# Designing a minibinder against asparaginyl-tRNA synthetase from Perkinsus olseni

Target sequence: MTSLRLITSKTLEVPTLKVQIAAKLANTPLTCENSGSAKVLELFNPSTATAPTARYTGPVLRYISRLHADNSVPDQKSLGQAASIDSWLDFAELELSPVESGLAMLEEHLKTHTFLSGDYFSIADASVVTSLVAGLTSEADL

Starting binder: MSRRRRRPARTPEDFVEQVRDALGEFIPDEAWEEFRRLSRGAPPGSIGPYLILARILLAARRA

This is the structural model for those sequences.
């Protein structure tokens, strides 16, 4: 049992997907456990048994994105790049709720960039794509 | 060795390769050829591939 443990619930499906993708990007094993009543994500490190290492979607994502200094996304090591990624994480949570609110800015940015932050697919891109899924899910429920 | 440093995405194929590395476990294999085909036809630097990816990911969740 060397994997991180994420405590989640049915109401946290979108946040959970974001974390699952982030763990994949970081090559970090992750086990998801459905608590039935959790209202916020909690992440547990296997070496620290009783208290969460991080709570809430943003801090969990940031912890996982910073877990390995020698990740395959080297731009995340610079202070400026880390700030750029953090800004996109907040953009996904705040400006894509509803999705329509952020589409124009997202479109304009991508006119001159292959990915949201730097030359690599990162947690910023994963978070934005996953927020777009949530917007489509709401429309499909019509 | 999974620690080989990624190279920057310079081409549409580099873009698809990096996305597949990140999302391959979450999207069925048969969807990747369609994503590749649709992304090749999209203009460079557009939101289109992100929307296509979101629709494919949504479909995989509902299957």

All structures and binding effects here are computed predictions, with no experimental measurements behind them.

## Step 1

What does R6K+L58H do? The binder's Arg6 touches the target's Ser72 and hydrogen-bonds with Tyr120 and Phe121, while Leu58 rests against target Val133 and Leu136.

The pair is predicted to be neutral and is not kept. Lys6 finds no lasting partner, and His58 touches Val133 and hydrogen-bonds to target Thr137. Either Arg6's contacts matter little or the new bond offsets their loss.

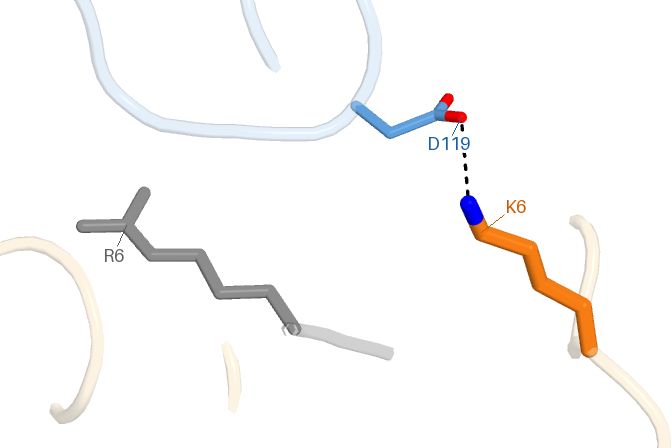
R6K near target Asp119, with the old binder overlaid on the new pose, the old side chain gray, the new one orange and target residues blue. Here and below, any dashes link polar atoms that lie close in one sampled model; a bond that most other predictions lack is treated as absent in the text.

## Step 2

How does L23G+G45K+R62E fare? Binder Leu23 lies against target Ile21 and Phe121. Gly45 grazes target Leu110, Lys111 and His113, and Arg62 grazes Thr137 and Ala140.

Predicted binding is far weaker, and no reliable pose emerges. Removing Leu23's hydrophobic side chain may be responsible, though lysine could also crowd the space around Gly45.

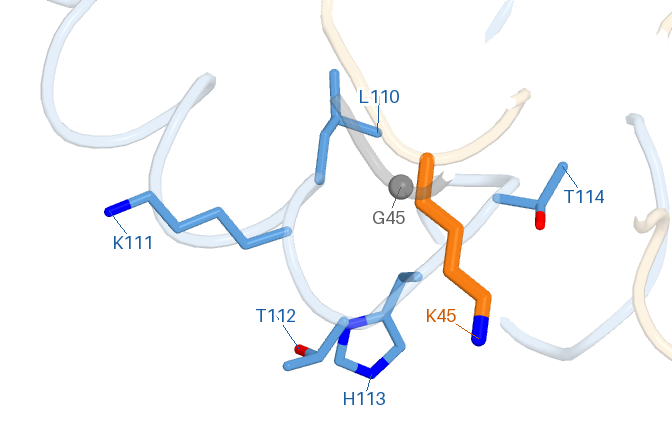
G45K beside target residues Leu110 through Thr114.

## Step 3

What follows from P8I+Y50L? Binder Pro8 contacts target Asp119 and Tyr120. Tyr50 sits against target Leu110 and Val129 and hydrogen-bonds to Asp125.

Predicted affinity decreases sharply, leaving the binder's placement uncertain. Leucine cannot hydrogen-bond to Asp125, a plausible cause, although the loop substitution may contribute.

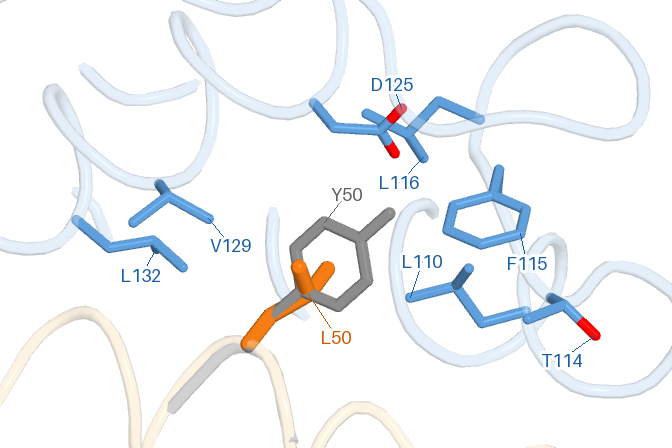
Y50L with target Leu110, Asp125 and Val129.

## Step 4

What is the effect of R5V+A22W? Binder Arg5 has no regular partner, and Ala22 meets target Leu25 and Phe121.

Predicted binding is essentially unchanged, so the starting design remains the current lead. Val5 stays free, and Trp22 touches the same residues as alanine. Elsewhere, binder Ile47 loses its hydrogen bond to target Glu107, and binder Leu57 leaves target Leu17. Position 22 seems to have room for bulk.

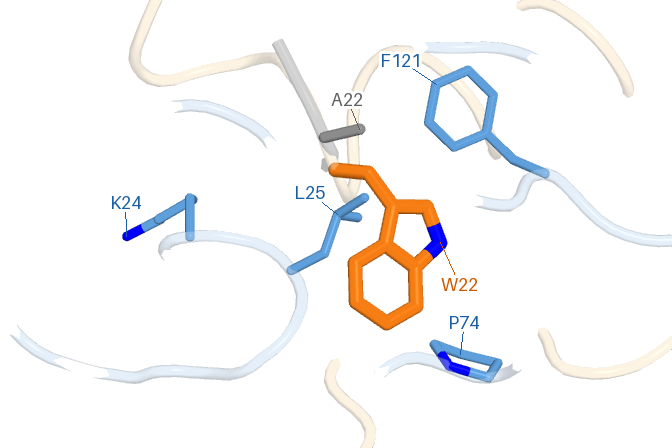
A22W near target Leu25 and Phe121.

## Step 5

What happens with I47L+Y50R? Binder Ile47 contacts target Leu106, Glu107 and Leu110, with a backbone hydrogen bond to Glu107. Tyr50 lies by Leu110 and Val129 and hydrogen-bonds to target Asp125.

The pair is predicted to boost binding and becomes the current lead. Leu47 touches target Leu103, Leu106 and Glu107. Arg50 keeps Leu110, forms a salt bridge with Asp125 and hydrogen-bonds to the backbone of target Thr114. That charge pairing probably helps outweigh contacts lost by binder Arg6, Pro8 and Ala9, though Leu47 may share the credit.

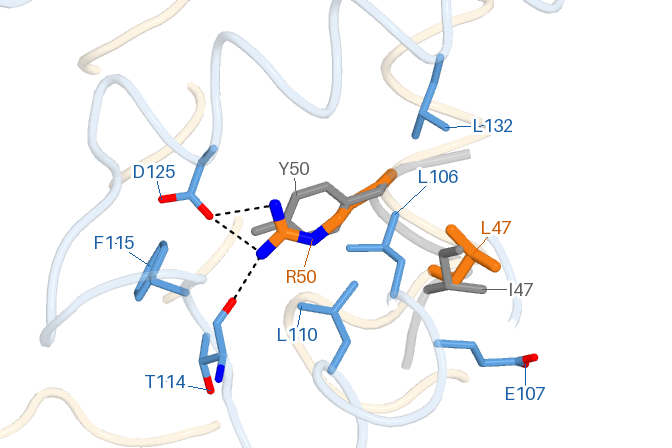
I47L+Y50R with target Glu107, Leu110, Thr114 and Asp125.

## Step 6

How does binding respond to Q18W+F26I? Binder Gln18 touches target Phe115 and Tyr120 and hydrogen-bonds to the Phe121 backbone. Phe26 covers target Gln20, Ile21 and Lys24.

These substitutions are predicted to be strongly deleterious. Trp18 keeps Phe115 and Tyr120 but loses the hydrogen bond, and Ile26 no longer reaches Gln20. Either loss could matter, since isoleucine lacks the broad face of an aromatic ring.

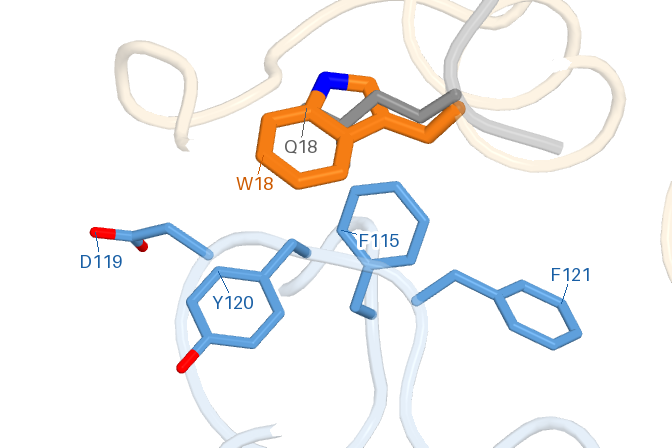
Q18W among target Phe115, Asp119, Tyr120 and Phe121.

## Step 7

What comes of A54F+R55V+L58I? In the binder's third helix, Ala54 faces target Leu132 and Val133, Arg55 touches Leu136, and Leu58 meets Val133 and Leu136.

Predicted binding is much weaker, and the pose shifts. Phe54 has no stable contact, Val55 moves onto target Val129, Leu132 and Val133, and Ile58 keeps only Val133. Binder Val19 also loses target Phe121. Phenylalanine may be too large for alanine's space, displacing the helix.

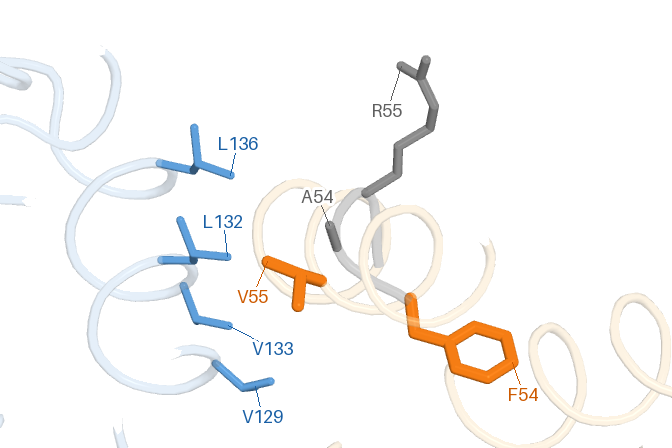
A54F+R55V near target Val129, Leu132, Val133 and Leu136, with the old binder overlaid on the new pose.

## Step 8

Where does R4S+Q18R+P49A take the design? Binder Arg4 brushes target Tyr120, and Pro49 has no consistent contact. Gln18 touches target Phe115 and Tyr120 and hydrogen-bonds to the Phe121 backbone.

Predicted affinity increases, making this the current lead. Arg18 stays on Phe115 and hydrogen-bonds to the backbone of target Asp119, while Ser4 and Ala49 make no lasting contact. Arginine may suit this acidic loop, but replacing a helical proline could also steady the binder.

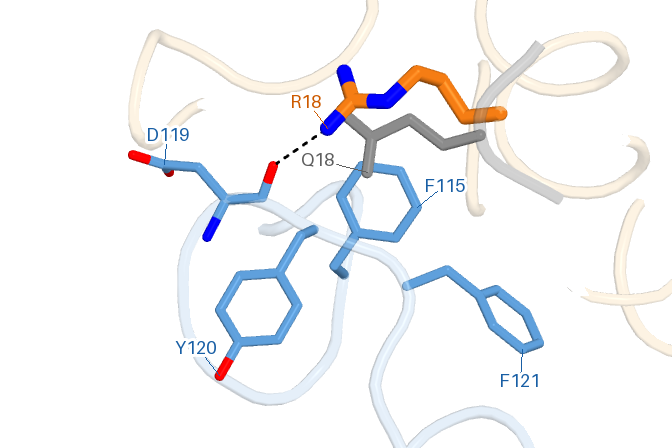
Q18R with target Phe115, Asp119, Tyr120 and Phe121.

## Step 9

What does M1Y+R50V+L51V bring? Binder Met1 is unengaged, and Leu51 touches target Leu132. Arg50 contacts target Leu110, the Thr114 backbone and Asp125.

The set is predicted to diminish binding greatly. Tyr1 and Val51 find no firm partner, Val50 only skims the surface, and binder Ala54 loses target Val133. As in step 3, a nonpolar residue at 50 leaves Asp125 unpaired, a likely part of the cost.

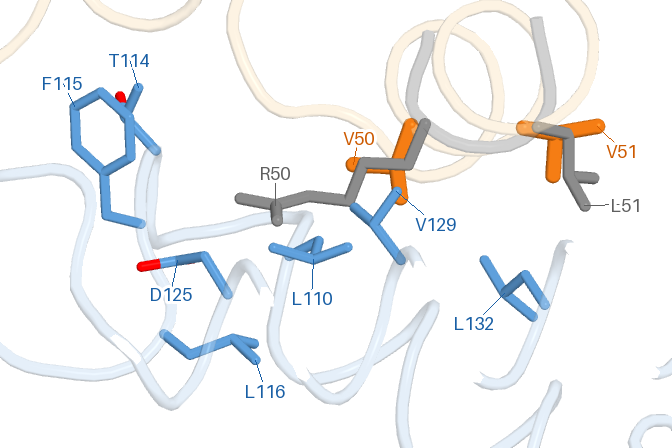
R50V+L51V near target Leu110, Thr114, Asp125 and Leu132.

## Step 10

How does V19W+G45D+L57Q turn out? Binder Val19 rests on target Phe121 and Leu57 on target Val133. Gly45 lies at the fringe of target Leu110, His113 and Thr114.

Predicted affinity decreases steeply, with no dependable pose. Tryptophan may overfill the space beside Phe121, and glutamine puts a polar group on a hydrophobic surface. Gly45 is also replaced in step 2, so it may matter too.

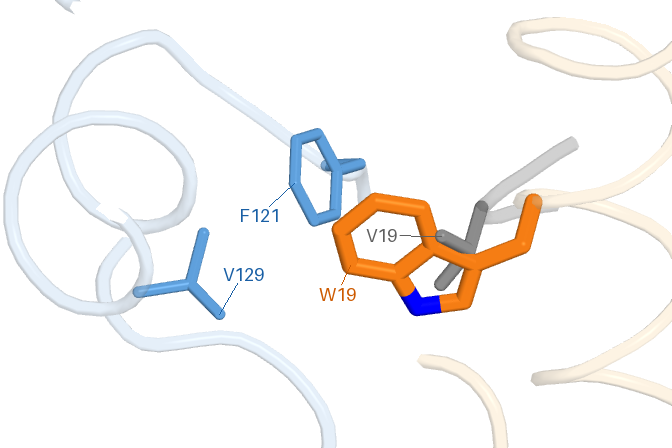
V19W near target Phe121 and Val129, with the variant overlaid on the earlier design's pose.

## Step 11

What about S4R+P8Y+P44H? Binder Ser4 is free, and Pro8 and Pro44 each touch target Thr114 only lightly.

Predicted binding is weaker. Arg4 remains free, Tyr8 meets target Asp119, and His44 hydrogen-bonds to Thr114, while binder Arg18 loses its bond to Asp119. The contacts do not clearly explain the decline; losing the prolines may loosen the loops.

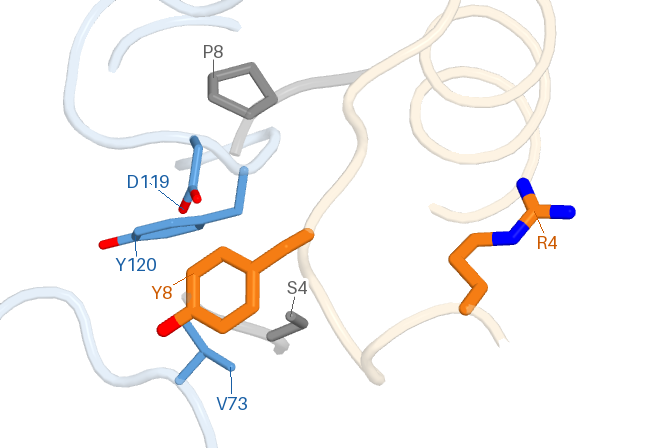
S4R+P8Y near target Val73, Asp119 and Tyr120, with the old binder overlaid on the new pose.

## Step 12

What results from L47V+R61D? Binder Leu47 lies against target Leu106 and Glu107, and Arg61 against target Leu17.

The pair is predicted to be highly deleterious, and the complex cannot be modelled with confidence. Valine may be too short to fill the site. Aspartate could also be repelled by target Glu13, Arg61's salt-bridge partner in the starting design.

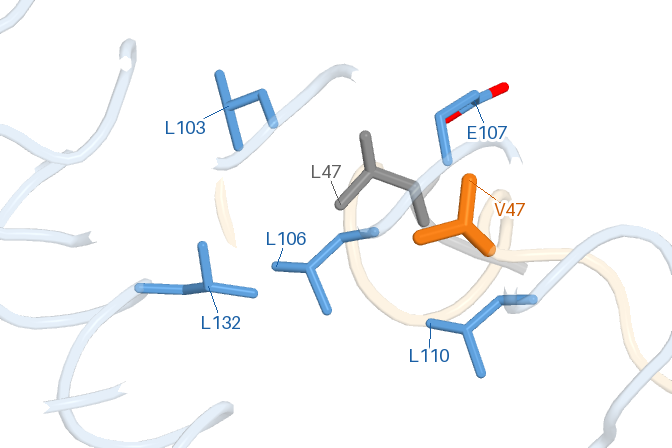
L47V with target Leu103, Leu106, Glu107 and Leu110.

## Step 13

What changes with A22V+E25Q+L58E? Binder Ala22 touches target Phe121, Glu25 forms a salt bridge with target Lys24, and Leu58 contacts target Val133, Leu136 and Thr137.

Predicted affinity holds about level, and the current lead stays. Val22 adds target Leu25, Gln25 hydrogen-bonds to Lys24, and Glu58 retains only Val133. As in step 1, position 58 accepts a polar residue, perhaps because it lies at the interface edge.

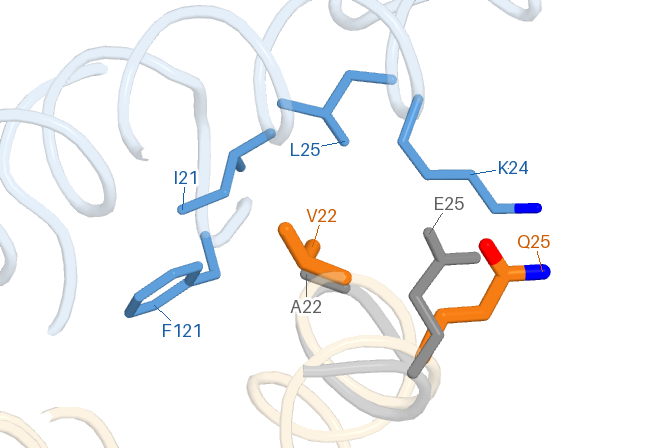
A22V+E25Q beside target Ile21, Lys24, Leu25 and Phe121.

## Step 14

How does the design take A22S+F26Y+R55E? Binder Ala22 meets target Phe121, Phe26 spans target Leu17, Gln20, Ile21 and Lys24, and Arg55 touches target Leu136.

Predicted binding is far weaker. Ser22 and Glu55 keep their predecessors' partners, but Tyr26 holds only Leu17. Its hydroxyl may push the ring out of a snug site, although the charge reversal at 55 could also count.

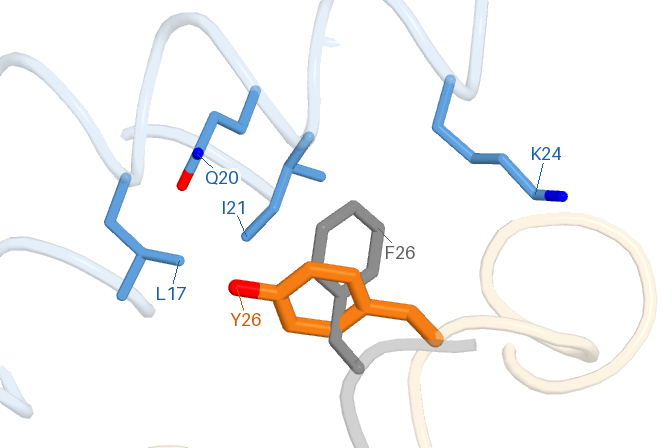
F26Y with target Leu17, Gln20, Ile21 and Lys24.

## Step 15

What does S4R+P8R+P43R do? Binder Ser4 and Pro43 have no persistent partners, and Pro8 just brushes target Thr114.

The trio is predicted to be neutral and is set aside. Arg4 and Arg8 stay unengaged, while Arg43 touches target Lys111 and hydrogen-bonds to the Leu110 backbone. Such peripheral contacts probably add little, as water competes for them.

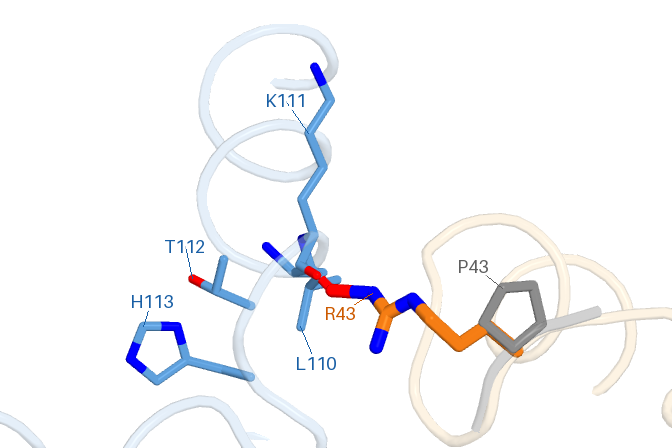
P43R beside target residues Leu110 through His113.

## Step 16

How does F15W+R18K+E25D compare? Binder Phe15 and Arg18 both touch target Phe115, and Arg18 hydrogen-bonds to the target's Asp119 backbone. Glu25 pairs with target Lys24.

Predicted binding stays about the same, leaving the current lead in place. Trp15 keeps Phe115 and hydrogen-bonds to the target's Thr114 backbone. Lys18 keeps Phe115 but loses the Asp119 bond, and Asp25 preserves the salt bridge. Similar chemistry appears sufficient here, with the gained bond perhaps balancing the lost one.

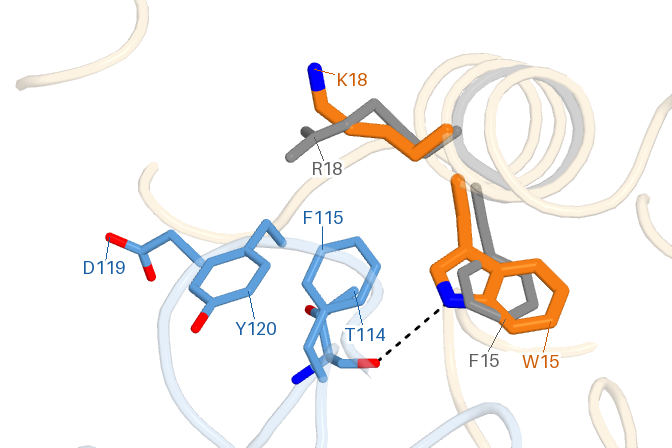
F15W+R18K with target Thr114, Phe115, Asp119 and Tyr120.

## Step 17

What happens with A22K+E25D+R61L? Binder Ala22 touches target Phe121, Glu25 forms a salt bridge with target Lys24, and Arg61 lies against target Leu17.

The set is predicted to be beneficial and becomes the current lead. Lys22 stretches across target Leu25, Tyr120 and Phe121, Asp25 keeps the salt bridge, and Leu61 touches target Glu13. Binder Arg62 now pairs with Glu13, Leu53 gains Phe121, and Leu57 takes over target Ile21 from Leu23. Lysine's long carbon chain and the resettled third helix may both help, but neither is tested alone.

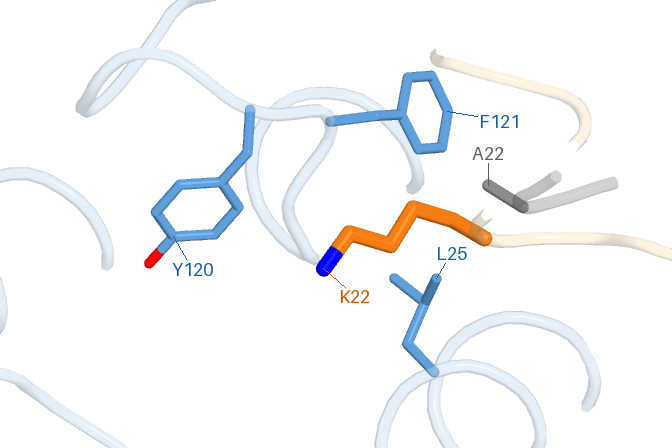
A22K against target Leu25, Tyr120 and Phe121.

## The final design

The best design carries R4S+Q18R+A22K+E25D+I47L+P49A+Y50R+R61L, from steps 5, 8 and 17. Its predicted binding is far stronger than the starting binder's, and its interface is modelled with confidence.

Final sequence: MSRSRRRPARTPEDFVERVRDKLGDFIPDEAWEEFRRLSRGAPPGSLGARLILARILLAALRA

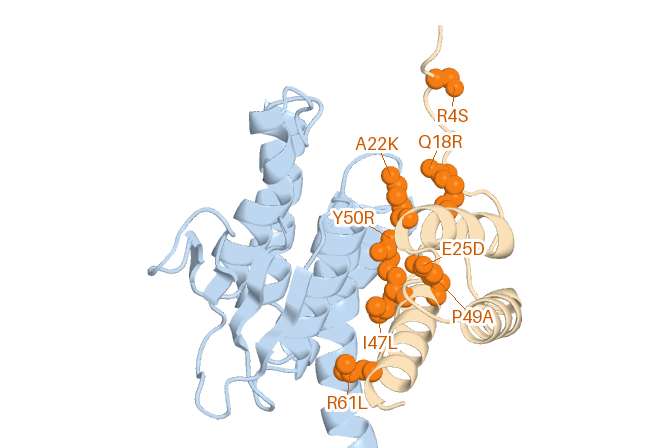
The final complex, with the target pale blue, the binder pale orange and side chains that differ from the start as orange spheres.

## What this target wants

The predictions favor a hydrophobic center with polar anchors around it, though combined substitutions make each position's role an inference. Binder Phe15, Val19, Leu23 and Leu53 cover target Phe115 and Phe121, and Phe26 and Leu57 meet the helix bearing target Ile21. Leu47 sits by target Leu103, while Leu51 and a small Ala54 face target Leu132.

Among the anchors, the predictions favor arginine at binder position 50 to reach target Asp125 and Thr114, and arginine or lysine at 18 beside Phe115. Binder Asp25 and Arg62 complement target Lys24 and Glu13. Positions 22, 25 and 58 tolerate several side chains, and the N-terminal tail appears to offer little.

The predictions argue against nonpolar residues at 50, large rings at 18, 19 or 54, shorter side chains at 23, 47 or 51, glutamine at 57 and aspartate at 61. They also favor leaving Phe26, Gly45 and Arg55 alone, since every variant replacing one has much weaker predicted binding.